The starting design is an antibody Fv that sits against the strands and neighboring loops of a putative effector protein from Ceratobasidium theobromae. All structures and binding effects described here are computed, and none is an experimental result.

Target: MQLINFLAFVGTSFLALGGVQAAENFRATCKDIKLKSNTVLQASCQKADGKYSSSSLDLNKCIVNNNWKLQCQANGNFGNSCRNCSYQDFGALYCYCDPGSNFASINLDTCIGNNNGQLFCFL

Starting design: VH: EVQLVQSGAEVKKPGSSVKVSCKASGYTFTSSVIHWVRQAPGQGLEWIGYIEPLNGEAKYAQKFQGRVTLTSDKSTSTAYMELSSLRSEDTAVYYCARHNVTNPSWKVWGQGTTVTVSS VL: DIQMTQSPSSLSASVGDRVTITCRASEHPNMLTSWYQQKPGKVPKLLIYNANNLAEGVPSRFSGSGSGTDFTLTISSLQPEDVATYYCQHSLLGPRTFGQGTRLEIK

Modelled complex:
């Protein structure tokens, strides 16, 4: 019985940012996830009242490219050196990054959360 | 070490069902996707579908829609494939494979489960 | 759904030969293609990921290349242990389909 896992989505996150609900692992409470303009994550995210709202987040605020290792970092500006980025249907961000246009990836659930329907950098 | 260990071989009659398990270890179960693939004797690899443990979502190849159900149990880190209305052409080795979401390719495969459907 | 069409379906070559197997995707897979080796009675083994990256532990005689919709697996100098069936696969969104396989033998 893993009611606890679903309660983490609904009730186990502590309110820290002025919203009714804040949750790590945005994929647990967001749907219709896509990437625009190489760096902008868009999703429909669940609010504390259960309804969904549209949200966008510039991932440059959350991710750095450290020699083909994408990592969570405030204002990491990975888009300055990464191109041809795509969101995969399981939470991964795939890019080709300088130097050499090499493949780099990150599981976005490690850096991105949902605060009452709004995507934010969970660092 | 990352491992997928599948349940043992099955011999089934036409019209029955089979449920194959795939127990994962060595990684966070909800950070990856489990794909299912089969291979009939002398044939190529055929994708069946996937289960995403994080949210319980599954997708199926069109050929299997309606006959296959993919599920997972987070508490035991186990994925399941159930195939119903078995026919002789379902005789195959069934594999699970881990899709680490930061790597688009599948490095880790289960050992395979032979399912034999005999009249 | 992206379909992967492999060529040839079977191939016979001598030890030491350069072997090339090709795969064409019906739509652009954004370089997200893989190659697997399967020896008789064994599970598939990942050789190449993301079109041109060699998987850990794979001999350097294997290489991948390609762009757009056309991808190639090359064995620079065929060895006896390379007798296997080779499959390409795409890994871009949606169903993950395989090519039909290329059976490689030593003549």
């Amino acid at each position: 019985m893993q009611l606890i896992n679903f309660l983490a989505f609904v009730g186990t996150s502590f309110l820290a940012l002025g919203g009714v609900q804040a949750a790590e692992n945005f994929r647990a409470t967001c749907k219709d996830i896509k990437l625009k303009s190489n760096t902008v994550l868009q999703a429909s995210c669940q609010k504390a009242d259960g309804k969904y709202s549209s949200s966008s987040l510039d991932l440059n605020k959350c991710i750095v490219n450290n020699n083909w290792k994408l990592q969570c970092q405030a204002n990491g500006n990975f888009g300055n050196s990464c191109r041809n980025c795509s969101y995969q249907d399981f939470g991964a961000l795939y890019c080709y990054c300088d130097p050499g246009s090499n493949f780099a990836s990150i599981n976005l659930d490690t850096c991105i959360g949902n605060n009452n329907g709004q995507l934010f950098c969970f660092l | 070490e990352v491992q997928l260990v599948q349940s043992g071989a099955e011999v089934k009659k036409p019209g029955s069902s089979v449920k194959v398990s795939c127990k994962a270890s060595g990684y966070t179960f909800t950070s990856s996707v489990i794909h299912w693939v089969r291979q009939a004797p002398g044939q190529g690899l055929e994708w069946i579908g996937y289960i995403e443990p994080l949210n319980g979502e599954a997708k199926y190849a069109q050929k299997f829609q309606g006959r296959v159900t993919l599920t997972s149990d987070k508490s035991t880190s186990t994925a399941y494939m159930e195939l119903s209305s078995l026919r002789s052409e379902d005789t195959a080795v069934y594999y699970c494979a881990r899709h680490n979401v930061t790597n688009p390719s599948w490095k880790v495969w289960g050992q395979g489960t032979t399912v034999t459907v005999s009249s | 759904d992206i379909q992967m069409t492999q060529s040839p379906s079977s191939l016979s070559a001598s030890v030491g030969d350069r072997v090339t197997i090709t795969c064409r995707a019906s739509e652009h897979p954004n370089m997200l293609t893989s190659w697997y080796q399967q020896k008789p009675g064994k599970v598939p083994k990942l050789l190449i990921y993301n079109a041109n990256n060699l998987a850990e532990g794979v001999p350097s005689r294997f290489s991948g290349s390609g762009s757009g919709t056309d991808f190639t697996l090359t064995i620079s100098s065929l060895q006896p242990e390379d007798v296997a069936t080779y499959y390409c696969q795409h890994s871009l969104l949606g169903p993950r389909t395989f090519g039909q396989g290329t059976r490689l033998e030593i003549k």

Binder residues carry H: (heavy chain) or L: (light chain), and target residues have no prefix. Numbering is sequential along each chain.

H:Val33, H:Tyr50, H:Glu52, H:His99 and H:Val101 gather around Phe90 in a target loop. CDR-H3 makes backbone hydrogen bonds to Tyr94 and Ser105, as CDR-L1 does to Tyr96. Salt bridges join H:Glu52 to Arg27 and L:Arg96 to Asp89. Each step is compared with the current lead, initially this design.

What happens with H:Pro104Arg in CDR-H3 and L:Ser91Thr in CDR-L3? Predicted binding is far weaker, and neither is kept. The proline rests against Tyr94 and Phe103, while the serine only grazes Gln88. Losing a rigid ring beside aromatic residues may be costly, but the variant cannot be placed reliably enough to tell.

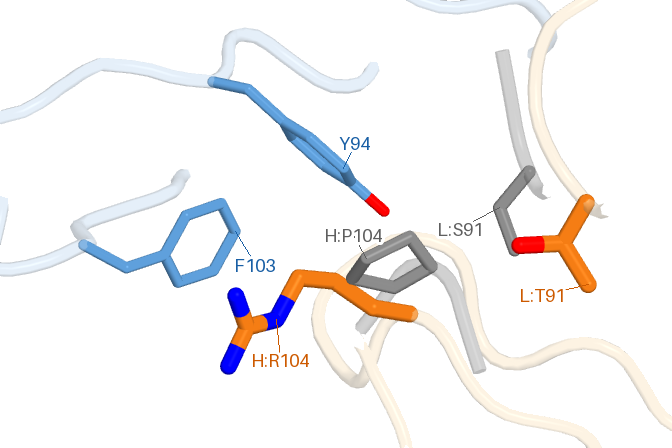
H:Pro104Arg and L:Ser91Thr, with old side chains gray, new ones orange, and target Tyr94 and Phe103 blue. In every panel, a dashed line is a polar contact in that particular model; some don't hold up in repeat predictions, and the text doesn't count them.

How do H:Val101Trp, L:Leu32Trp and L:Asn50Leu fare together? They are computed to be strongly unfavorable and are dropped. Originally the valine contacts Phe90 and Asn107, the leucine meets Tyr94, and the asparagine brushes Phe103. The tryptophans might crowd this surface, though the variant's position is too uncertain to show it.

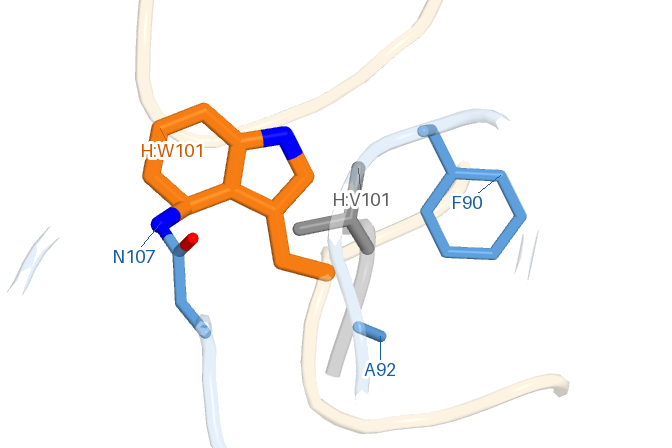
H:Val101Trp beside target Phe90, Ala92 and Asn107.

What if H:Val101Trp comes with H:Thr102Leu and L:Met31Phe instead? The predicted effect is negative, so the lead stands. Both CDR-H3 positions retain their backbone bonds and packing, and the phenylalanine lies against Tyr96, which methionine hardly reaches. H:Tyr50 shifts from Phe90 to Asp89, but the contacts give no clear reason for the decline.

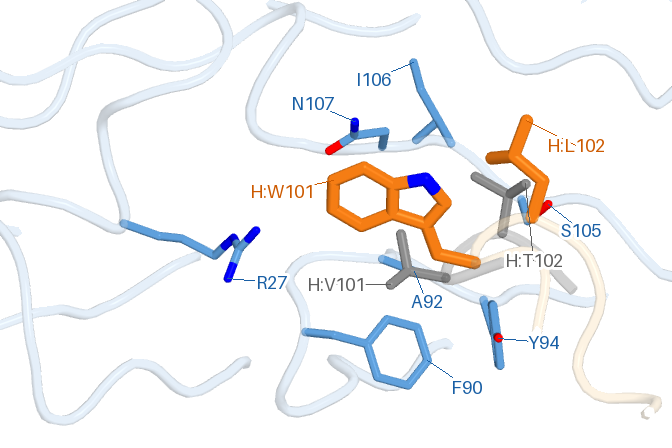
H:Thr102Leu and H:Val101Trp near target Phe90, Tyr94, Ser105, Ile106 and Asn107.

What follows from H:Tyr50Arg in CDR-H2 and L:Arg96Tyr in CDR-L3? Predicted binding is about the same, and the lead stays. H:Arg50 gives up the tyrosine's Phe90 packing and, along with H:Lys59, forms a salt bridge to Asp89. L:Tyr96 lacks the arginine's bridge and only skims that loop. Supplying Asp89 with positive charge from the other chain plausibly makes an even trade.

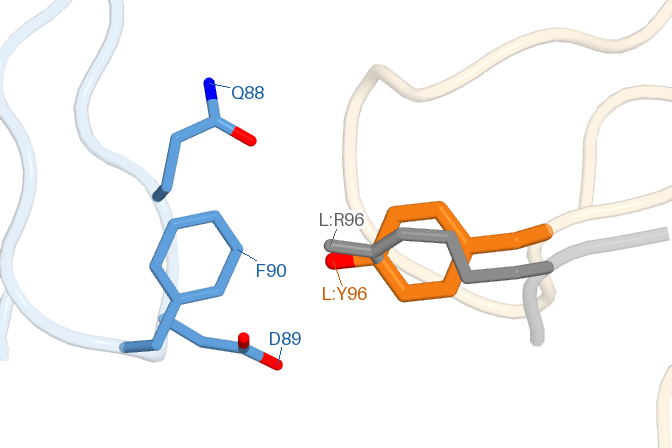
L:Arg96Tyr beside target Gln88, Asp89 and Phe90.

What do L:Asn50Leu in CDR-L2 and L:Gly94Lys in CDR-L3 do? They are computed to be roughly neutral and are not retained. Leucine turns a glancing contact with Phe103 into nonpolar packing. Lysine finds no steady partner, although the glycine lies near Asp89. A nearby opposite charge does not guarantee a salt bridge.

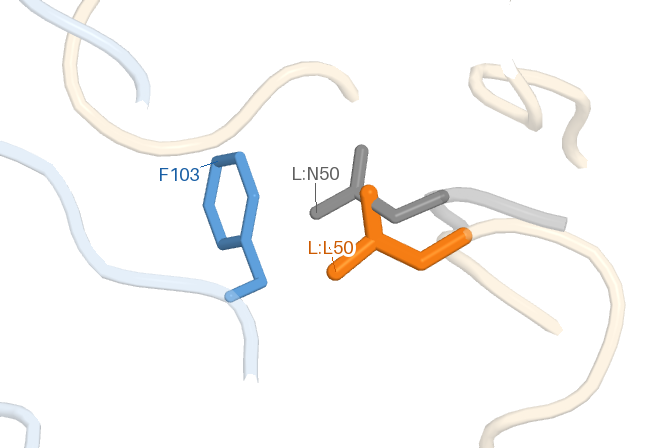
L:Asn50Leu beside target Phe103.

How does the design respond to H:Val101Ile and L:Met31Arg? Predicted binding hardly changes, leaving the lead in place. Isoleucine preserves valine's contacts with Phe90, Asn107 and Tyr94. Arginine settles against Tyr96 and hydrogen-bonds to the side chain and backbone of Ser101. The contacts do not explain why these additions bring no net gain.

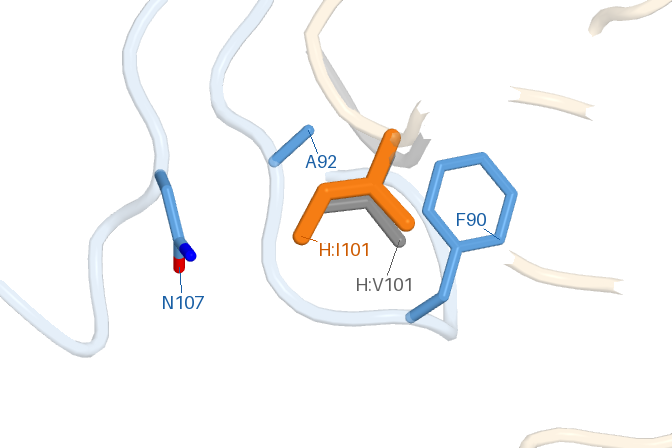
H:Val101Ile among target Phe90, Ala92 and Asn107.

What is the effect of H:Asn55Tyr in CDR-H2 with L:Leu93Val in CDR-L3? This step is predicted to improve binding and becomes the current lead. Where asparagine only brushes Arg27, tyrosine lies against the helical residues Arg27 and Ala28 and hydrogen-bonds to Asp109. Its ring and hydroxyl seem suited to a patch offering both packing surface and a carboxylate. Valine keeps leucine's contacts with Gln88 and Asp89 and adds a backbone bond to Gln88, while L:Met31 now engages Tyr96. Either replacement could account for the gain.

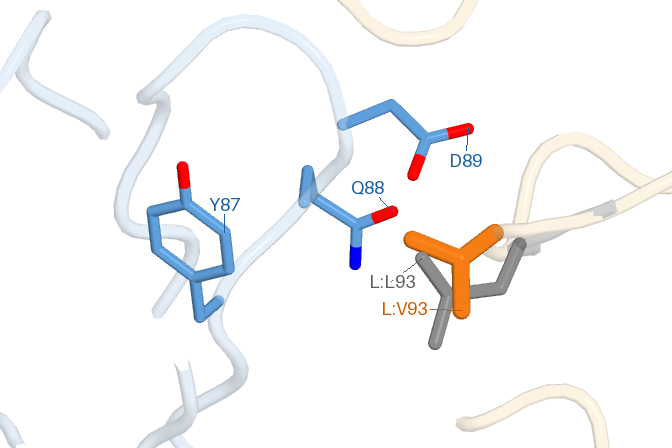
L:Leu93Val beside target Tyr87, Gln88 and Asp89.

What comes of H:Val33Ile in CDR-H1, together with H:Val101Asp and L:Leu32Arg? The variant is expected to be a much weaker binder and is discarded. In the lead, both valines touch Phe90, and the leucine meets Tyr94 and Phe103. Burying charges against these rings is probably expensive, but no dependable structure is available to check this.

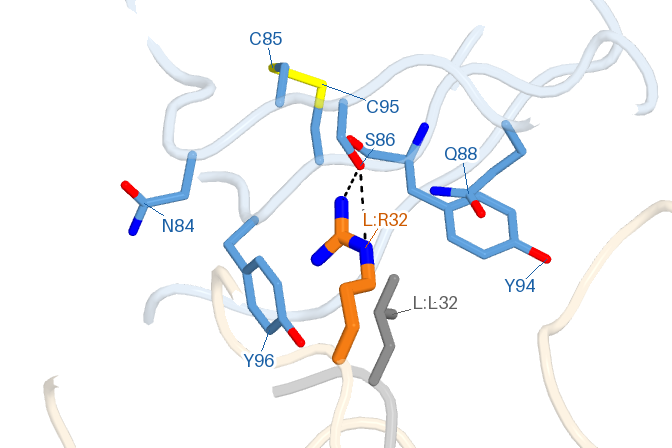
L:Leu32Arg near target Ser86, Gln88, Tyr94 and Tyr96.

What if L:Met31Arg is paired with L:Gly94Ser? Predicted binding is stronger, and both join the lead. Methionine's backbone bond to Tyr96 goes, but arginine keeps the packing and again bonds to Ser101. Serine offers Asp89 a hydrogen bond that glycine lacks, while L:Val93 loses its packing against Gln88. Since the earlier step with this arginine is neutral, the serine or the changed surroundings may make the difference.

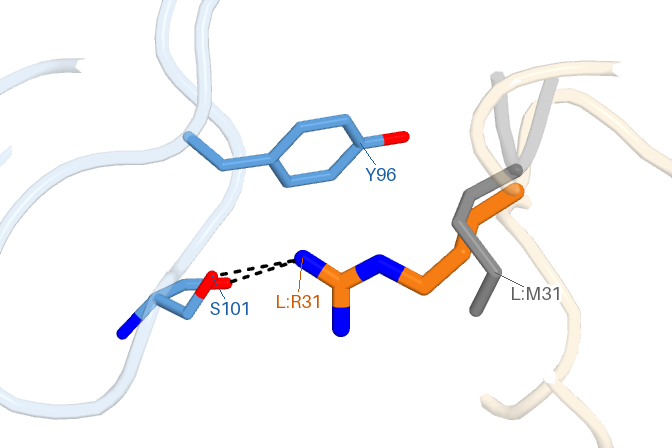
L:Met31Arg beside target Tyr96 and Ser101.

Where do H:Leu54Lys in CDR-H2 and L:Asn30Gln in CDR-L1 leave the design? Predicted binding stays level, and neither is adopted. Leucine by now only grazes Asp109, whereas lysine forms a salt bridge there and a hydrogen bond to Asn25. Glutamine retains the backbone bond to Tyr96 but loses asparagine's bond to the Asn84 backbone. A gain and a loss may be cancelling.

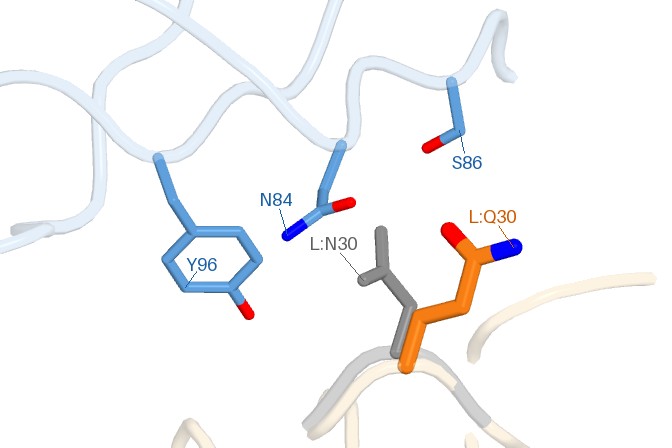
L:Asn30Gln near target Asn84, Ser86 and Tyr96.

How do H:Glu52Trp and L:Ser94Asn compare with the current lead? They are predicted to impair binding and are set aside. Tryptophan still touches Phe90 but cannot reproduce glutamate's salt bridge to Arg27. Asparagine keeps serine's bond to Asp89, yet that aspartate loses its contacts with H:Tyr50 and its bridge to L:Arg96. The broken charge pairs are a likely cause.

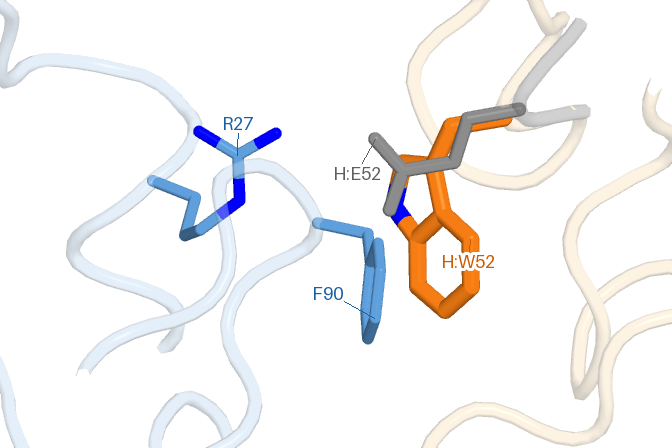
H:Glu52Trp beside target Arg27 and Phe90.

What about H:Val33Ile with H:Thr102Gln? This pair is computed to be unfavorable, and the lead holds. Isoleucine meets Phe90 as valine does. Glutamine keeps the backbone bond to Ser105 but loses threonine's packing against Ile106 and Asn107. That loss is the visible suspect, though the isoleucine may contribute.

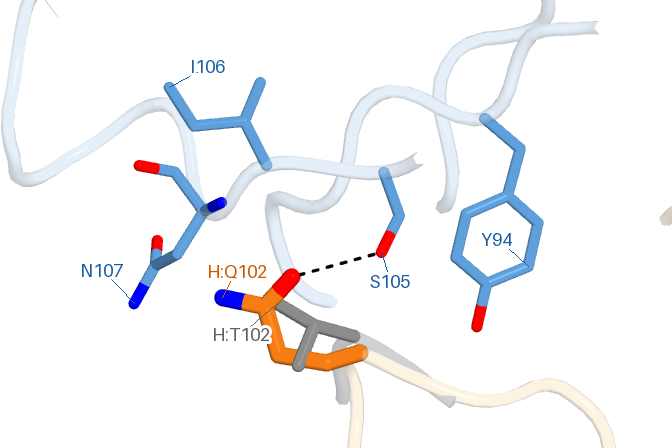
H:Thr102Gln near target Tyr94, Ser105, Ile106 and Asn107.

What happens when CDR-L1 takes both L:Asn30Ile and L:Arg31Thr? The predicted effect is strongly negative, and neither is carried forward. Asparagine's hydrogen bonds to Asn84 and Tyr96 disappear, and isoleucine makes no lasting contact in their place. The short threonine loses both of arginine's bonds to Ser101 and scarcely reaches Tyr96. Elsewhere, H:Tyr50, H:His99 and L:Arg96 lose hydrogen bonds to Asp89, Tyr94 and Gln88, respectively, suggesting that this loop helps to seat the wider interface.

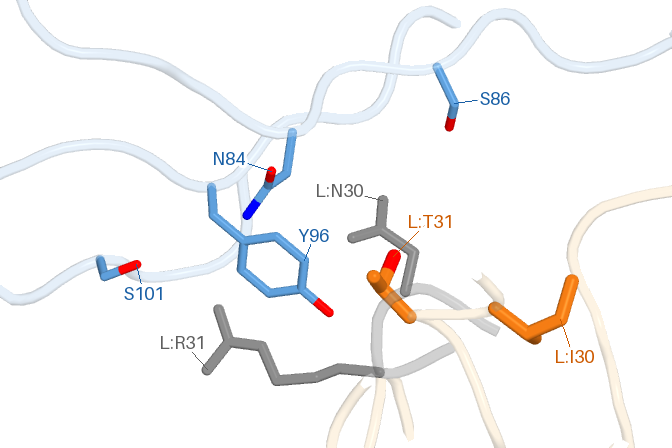
L:Asn30Ile and L:Arg31Thr near target Asn84, Ser86, Tyr96 and Ser101.

What results from H:Leu54Asn and H:Thr102Phe? Predicted binding is weaker, so both are dropped. Asparagine loses leucine's faint touch on Asp109. Phenylalanine, like glutamine, holds the Ser105 bond without packing against Ile106 or Asn107. Leucine at H:102 keeps that packing and also appears in an unfavorable step, so threonine's compact shape or hydroxyl may matter, although none of these replacements is tested alone.

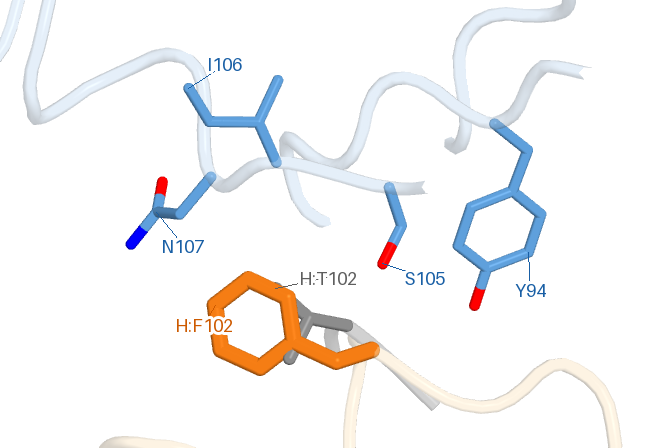
H:Thr102Phe near target Tyr94, Ser105, Ile106 and Asn107.

How does H:Leu54Lys fare alongside H:Val101Ile and H:Asn103Lys in CDR-H3? The combination is computed to be favorable and becomes the current lead. H:Lys54 again replaces leucine's glancing contact with a salt bridge to Asp109 and a hydrogen bond to Asn25, this time with L:Asn30 intact. Isoleucine keeps the contacts with Phe90 and Tyr94 and reaches Asn107, which valine no longer packs against. H:Lys103 makes a backbone bond to Tyr94, which asparagine only brushes, but its charge has no evident partner. L:Asn50 gains a bond to Tyr96, while L:Arg96 loses one to Gln88. Both H:Lys54 and H:Ile101 also occur in neutral steps, so the credit belongs to the set.

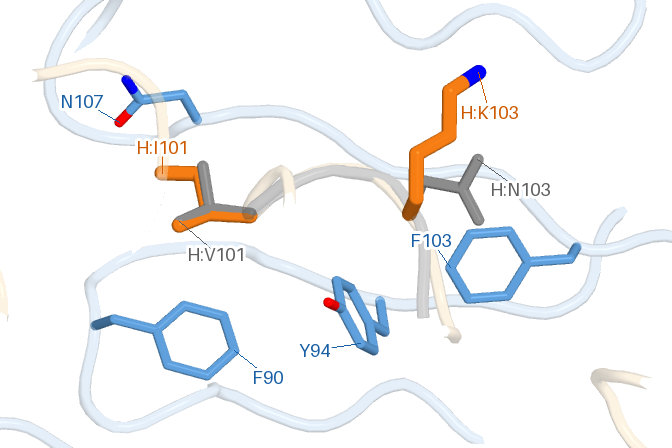
H:Val101Ile and H:Asn103Lys near target Phe90, Tyr94, Phe103 and Asn107.

This lead is the best design overall and is expected to be a far stronger binder than the start, with a confidently modelled interface. It carries H:Leu54Lys, H:Asn55Tyr, H:Val101Ile, H:Asn103Lys, L:Met31Arg, L:Leu93Val and L:Gly94Ser.

Final design: VH: EVQLVQSGAEVKKPGSSVKVSCKASGYTFTSSVIHWVRQAPGQGLEWIGYIEPKYGEAKYAQKFQGRVTLTSDKSTSTAYMELSSLRSEDTAVYYCARHNITKPSWKVWGQGTTVTVSS VL: DIQMTQSPSSLSASVGDRVTITCRASEHPNRLTSWYQQKPGKVPKLLIYNANNLAEGVPSRFSGSGSGTDFTLTISSLQPEDVATYYCQHSLVSPRTFGQGTRLEIK

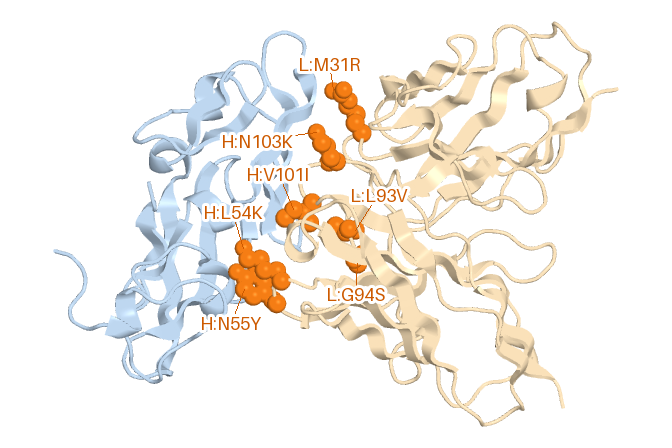
The whole final complex, with the target pale blue, the binder pale orange, and side chains that differ from the start as orange spheres.

For this target, the predictions favor a snug, mostly nonpolar fit around the aromatic residues, with well-placed polar partners alongside. H:Val33, H:Tyr50, H:His99 and valine or isoleucine at H:101 surround Phe90, while L:Leu32 and H:Pro104 cover Tyr94 and Phe103. CDR-H3 holds the strands through backbone bonds, with a compact threonine at H:102. Arg27 is best served by an acid at H:52, and Asp109 by lysine at H:54 and tyrosine at H:55. Asp89 appears to want a positive partner such as L:Arg96 and a small hydrogen-bond donor at L:94. In CDR-L1, asparagine at L:30 and a long donor such as arginine at L:31 engage Asn84, Tyr96 and Ser101.

The predictions disfavor combinations that put tryptophan or a charge at H:101 or L:32, arginine at H:104, or a larger side chain at H:33 or H:102, as well as those that break the H:Glu52 salt bridge or strip CDR-L1 of its hydrogen bonds. Because every step changes more than one residue, each of these single-position preferences remains an inference.